# Minibinder mutations against diaminopimelate epimerase

The target was diaminopimelate epimerase from Bacillota.

Target sequence: MAQELVFHKYQGSDSDYLVYDINKNHMELNDSMVRKIRNRSFGADLAGILVGPFVENGDISMKIYDAENVDGNVGIRAFSRYLKDAGYVKNGNCVFRTPSGYVSVNEEENKEEFYQTKIYCWC

Starting binder sequence: QYISASNLALLGKEGIKDGDKLVLLLDEDDDDIILFPVQDINLNKNQKVEDFSTKELARAFLSVLKKNKSKFKPEEYNKIYDFLIKQIQ

Nothing was measured experimentally; all structures and binding effects were computational predictions.

## The first strand and its neighboring loops

The first mutant was I16L/L24M/D32P. Binder I16 had rested on target K9, L24 had paired backbones with target L5 and packed against L5, F7 and I37, and D32 had lacked a steady partner. The binding prediction was favorable, and the mutant became the parent sequence. M24 additionally reached target F42, P32 lay against K36, I37, R40 and F42, and L16 only grazed K9. Better hydrophobic coverage probably helped, though no mutation was isolated.

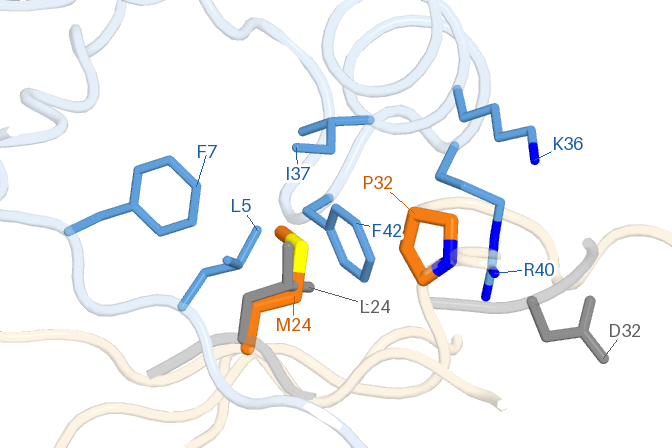
L24M and D32P (old side chains gray, new orange) with target L5, F7, I37, R40 and F42 (blue). In every panel, a dashed line is a polar contact in that particular model; a bond that most other predictions lack is treated as absent in the text.

In L16E/G19L/D30M, L16 had grazed target K9, G19 had made backbone hydrogen bonds with H8 and K9, and D30 had brushed M27, M33 and K36. Relative to the parent sequence, the mutant was predicted to strongly disfavor complex formation. It had no reliable pose; leucine may have crowded the backbone pairing at position 19.

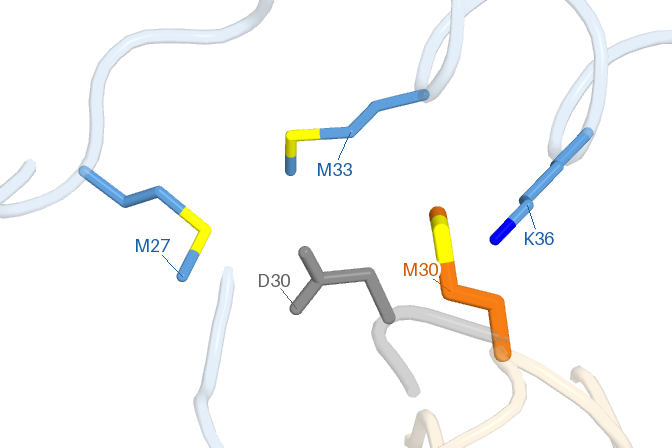
D30M overlaid on the earlier pose, with target M27, M33 and K36.

A5N/I33E replaced an alanine lying against target S41 and an isoleucine skimming R40. Edited this way, the binder was expected to bind much less strongly. Neither new residue held a contact, and binder P32 lost target F42, suggesting a disturbed loop.

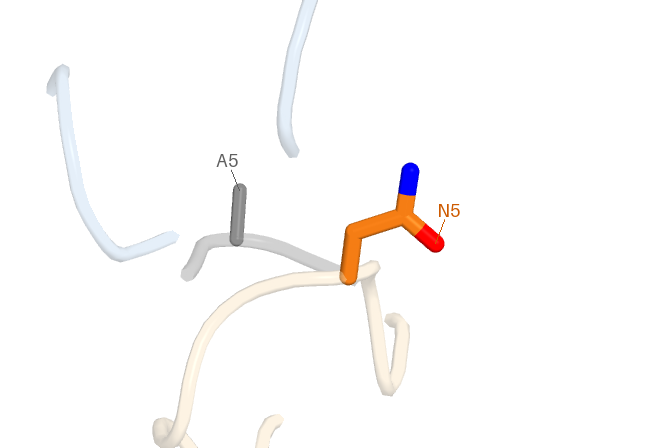
A5N, with the old binder overlaid on the new pose.

D18G removed a loop aspartate that had formed salt bridges with target K9 and R81, touched Y10 and hydrogen-bonded to the Q11 backbone. The computed effect was strongly unfavorable. Glycine only brushed K9, Y10 and Q11, and the pose shifted. The carboxylate had probably anchored the binder at this basic site.

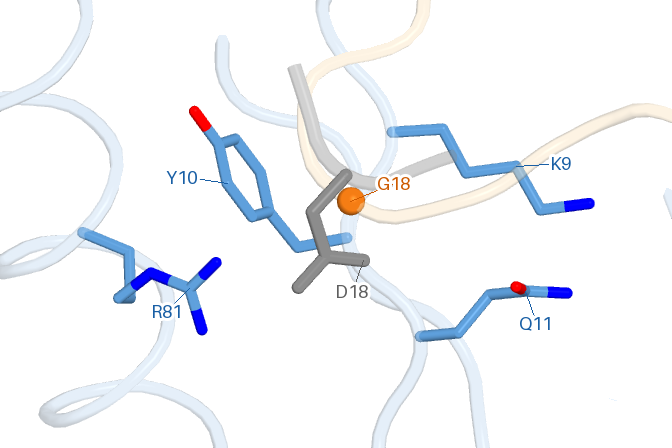
D18G with target K9, Y10, Q11 and R81.

In L22K/E28V/D31R, L22 had paired backbones with target F7, E28 had hydrogen-bonded to the M1 backbone, and D31 had formed a salt bridge with K36. Modelled complex formation was far poorer than for the parent, with no dependable pose. Added positive charge may have repelled target K9 and K36.

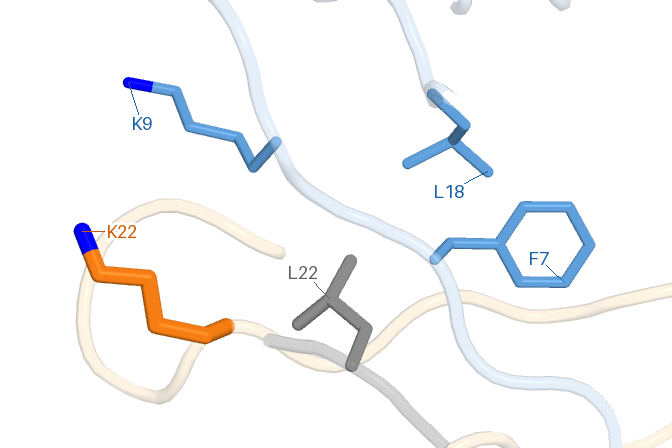
L22K overlaid on the earlier pose, with target F7, K9 and L18.

A5S/L16D/P32Y changed the alanine on target S41, the leucine near K9 and the proline against K36, I37, R40 and F42. Much weaker binding was predicted, and the binder could not be placed with confidence. Losing proline's compact ring was one plausible cause.

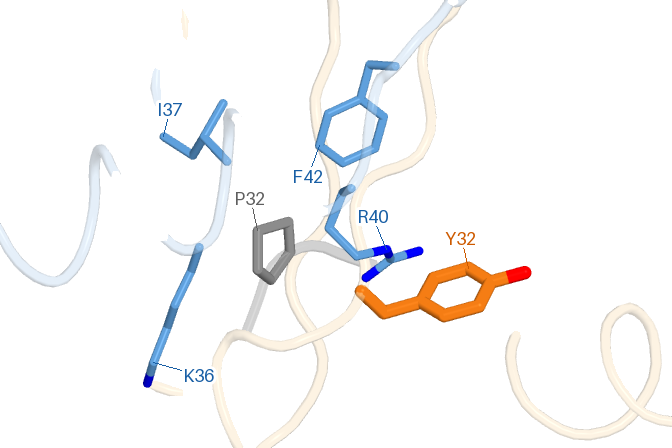
P32Y overlaid on the earlier pose, with target K36, I37, R40 and F42.

## Along the target's N-terminal strand

In K17R/L26F/E50V, L26 had paired backbones with target Q3 and packed against L5. Binder K17 had grazed target K9, and E50 had brushed V6, K24 and H26. The prediction was unfavorable. F26 added target M33 and I37, but V50 held no contact, and binder M24 and T54 lost packing on target L5 and A2, respectively. The larger ring may have displaced its neighbors.

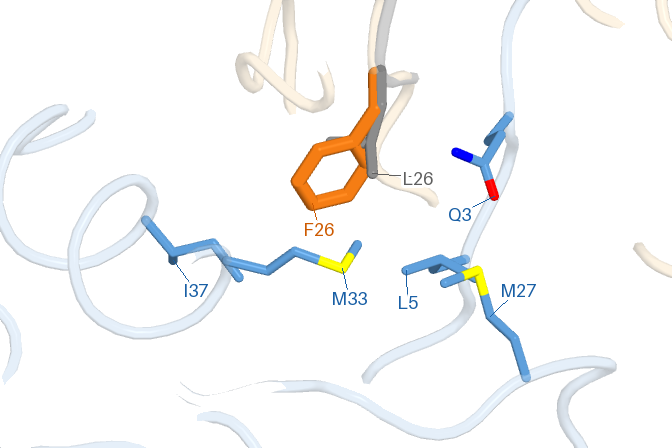
L26F with target Q3, L5, M27, M33 and I37.

K21A/T54I changed a strand lysine lying on target V6 and H8, and a helix threonine hydrogen-bonded to E4 and the A2 backbone. Relative to the parent, the pair was predicted to favor complex formation, and both mutations were carried forward. A21 only skimmed target V6, F7 and H8, while I54 packed against A2, Q3 and E4. Broader packing may have outweighed the lost hydrogen bonds, although either mutation could have been responsible.

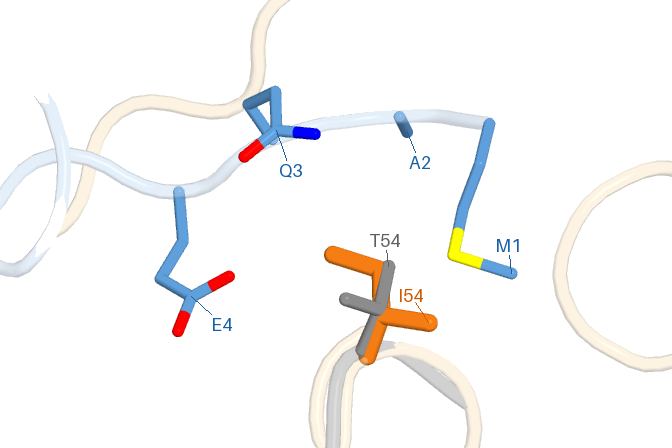
T54I with target M1, A2, Q3 and E4.

## The loop facing the target helix

In D18F/L26F/P32A, D18 had engaged target K9, Y10 and Q11, L26 had met Q3 and L5, and P32 had covered K36, I37, R40 and F42. This binder was expected to bind far less strongly. No reliable pose emerged, perhaps because a salt bridge and the proline packing were removed together.

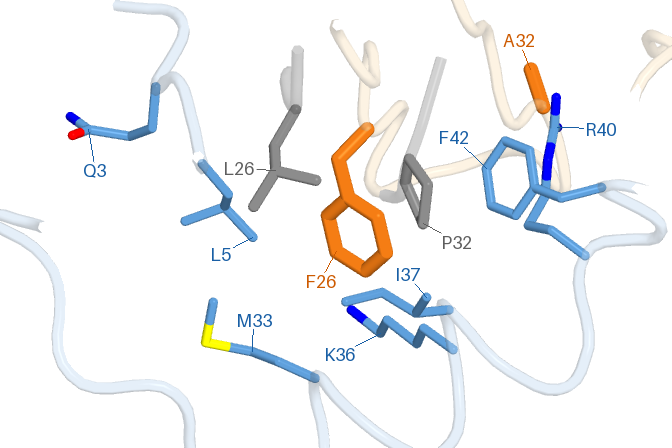
L26F and P32A overlaid on the earlier pose, with target Q3, L5, I37, R40 and F42.

P32S changed only that proline, on the same target patch. The computed effect was unfavorable. Serine made no lasting contact, and binder D29 lost its backbone hydrogen bond to target K36. Proline likely supplied both a nonpolar surface and a restrained loop shape.

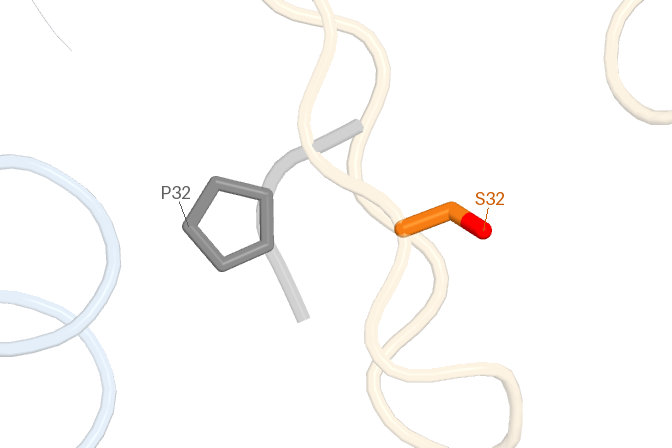
P32S, with the old binder overlaid on the new pose.

D30F replaced an aspartate in glancing contact with target M27, M33 and K36. In the model it seemed to leave complex formation about unchanged, and the parent sequence stayed. F30 packed against target Q3 and M27, but these added contacts brought no evident benefit.

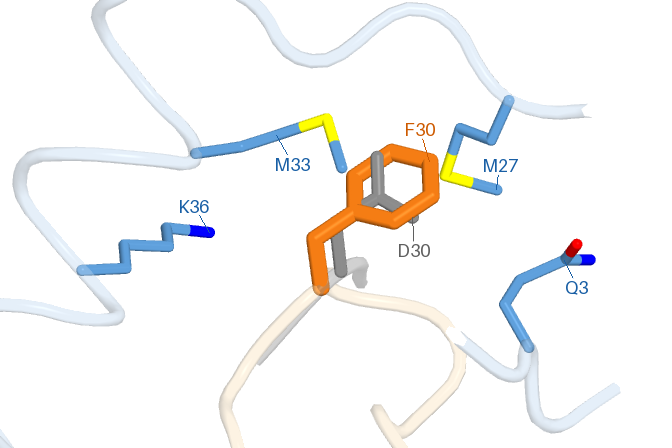
D30F with target Q3, M27, M33 and K36.

K17H/P32L changed the lysine grazing target K9 and the proline on K36, I37, R40 and F42. Weaker binding was predicted. H17 still grazed K9, but L32 held no contact, and binder D29 again lost its bond to target K36. Hydrophobicity alone apparently could not replace proline's geometry.

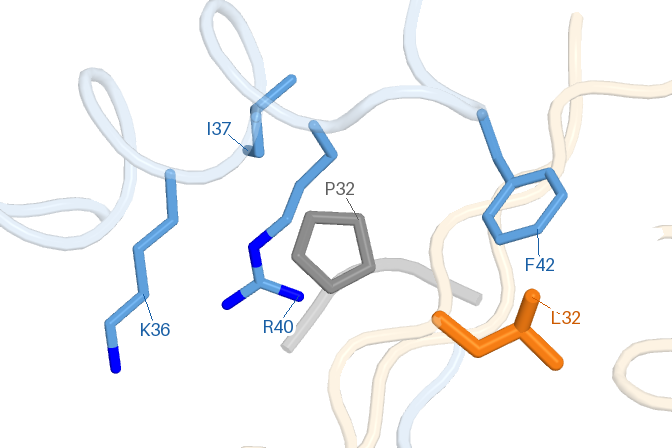
P32L with target K36, I37, R40 and F42.

## Around target K9 and the interface rim

In K13R/D18K/L22R, K13 had lacked a steady partner, D18 had engaged target K9, Y10 and Q11, and L22 had paired with F7. The prediction was strongly unfavorable, with no trustworthy pose. Reversing the charge beside target K9 probably contributed.

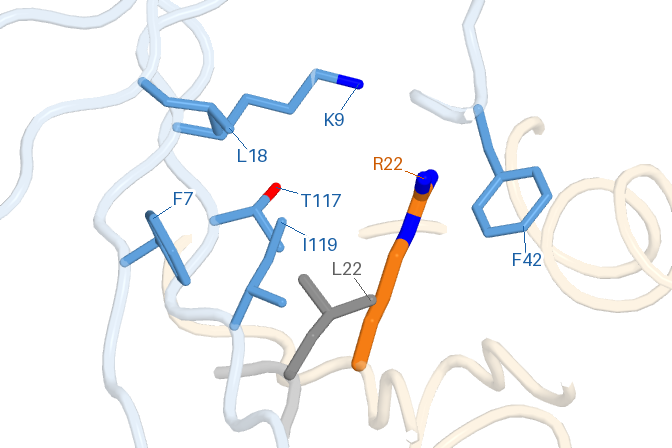
L22R with target F7, K9, L18 and F42.

L8Y changed a loop leucine with no consistent target contact. Relative to the parent, it was predicted to favor complex formation, and it was carried forward. Y8 also held no steady contact, and binder Q87 lost target A2, so the contacts did not explain the gain.

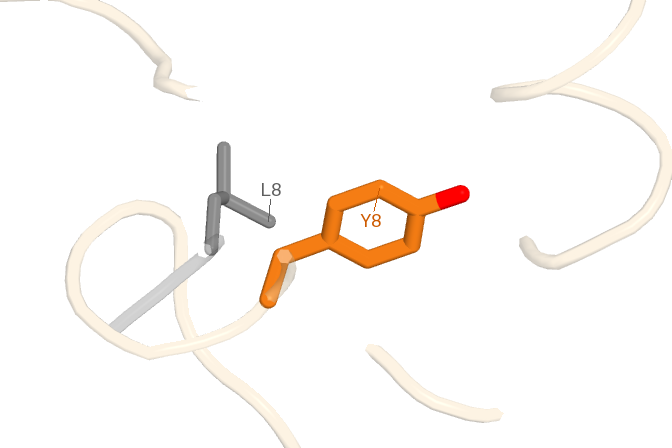
L8Y, with no target residue near enough to draw.

In A5Y/E28Q, A5 had brushed target R40 and F42, and E28 had rested on M1. The edited binder was expected to bind less strongly. Y5 and Q28 only grazed target S41 and M1, respectively. Target F42 gained binder Y8 but lost P32, possibly a poor exchange.

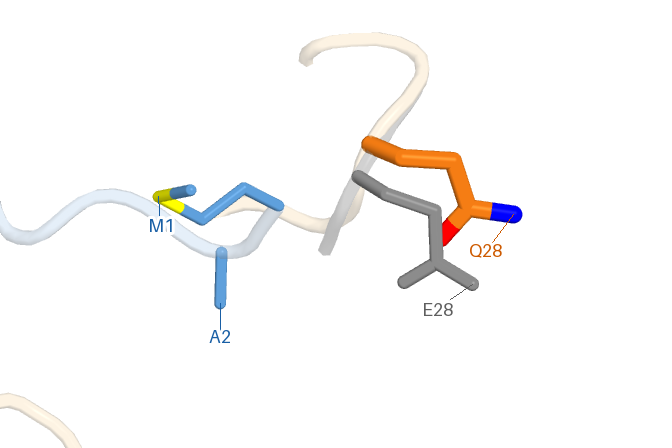
E28Q with target M1 and A2.

D20N/F83A changed a strand aspartate that had paired backbones with target K9 and a helix phenylalanine lying on A2. The computed effect was strongly unfavorable, and the pose was uncertain. Losing negative charge near K9, or aromatic bulk from the helix, could have been the cause.

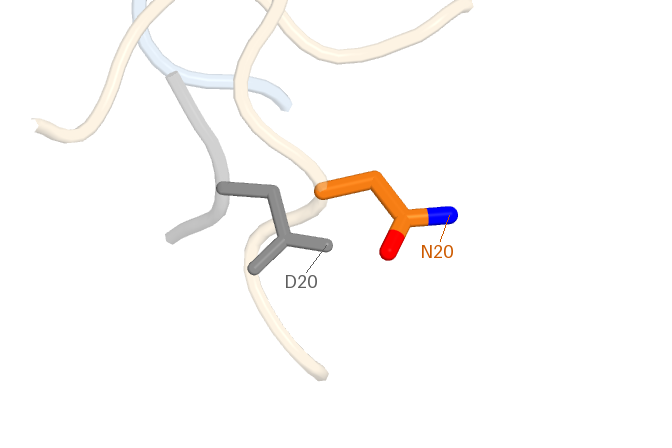
D20N overlaid on the earlier pose.

In E50A/E76A, E50 had lain against target K24, and E76 had formed a salt bridge with R40. Compared with the parent, the pair was predicted to disfavor complex formation. Neither alanine kept a contact, and new packing elsewhere apparently did not make up for removing acids beside basic target residues.

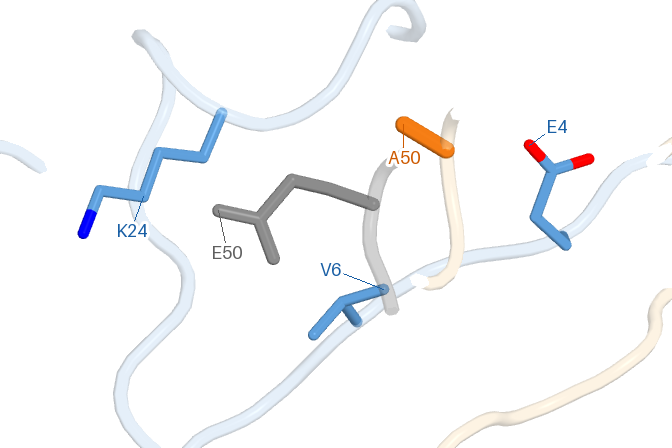
E50A with target E4, V6 and K24.

In K17D/D18Q/L22W, K17 had grazed target K9, D18 had bridged K9 and R81, and L22 had paired with F7. Far weaker binding was predicted, without a dependable pose. Neutral glutamine could not form those salt bridges, and tryptophan may have been too bulky for the strand.

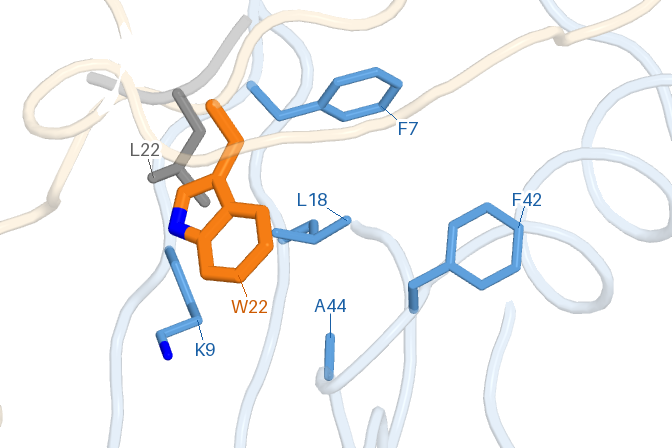
L22W with target F7, K9, L18, F42 and A44.

## The whole interface

The best design carried L8Y/I16L/K21A/L24M/D32P/T54I. It had a confidently modelled interface and was predicted to bind far better than the starting binder.

Final binder sequence: QYISASNYALLGKEGLKDGDALVMLLDEDDDPIILFPVQDINLNKNQKVEDFSIKELARAFLSVLKKNKSKFKPEEYNKIYDFLIKQIQ

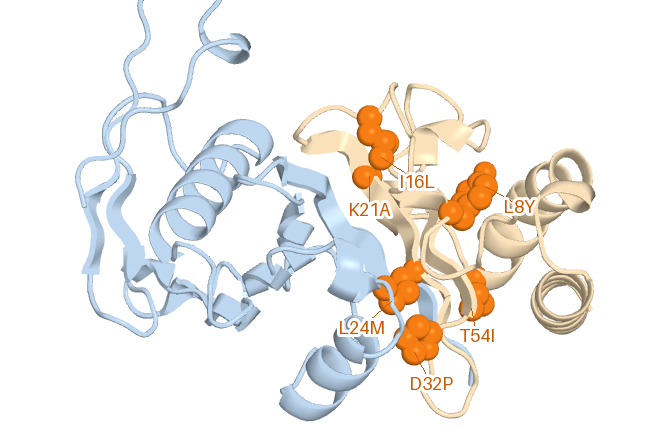
The final complex, with the target pale blue, the binder pale orange and side chains that differ from the start as orange spheres.

The predictions favored a binder strand, residues 19 to 26, that paired backbones with target Q3, L5, F7 and K9 and was secured at both ends. At one end, position 18 needed an acidic side chain facing target K9 and R81. At the other, a rigid proline at 32 suited target I37, R40 and F42. Single mutants supported both assignments, as well as tyrosine at 8, whose benefit remained unexplained.

Evidence from combined mutations was less certain. It favored nonpolar M24 against target L5, F7, I37 and F42, nonpolar I54 and F83 near target A2, and acidic D31, E50 and E76 beside target K36, K24 and R40, respectively.

The predictions argued against replacing binder D18 or P32 and, more tentatively, against acids at 16, larger residues at 19 or 26, and basic or bulky residues at 22. Extra contact alone, as with phenylalanine at 30, was not enough to improve predicted binding.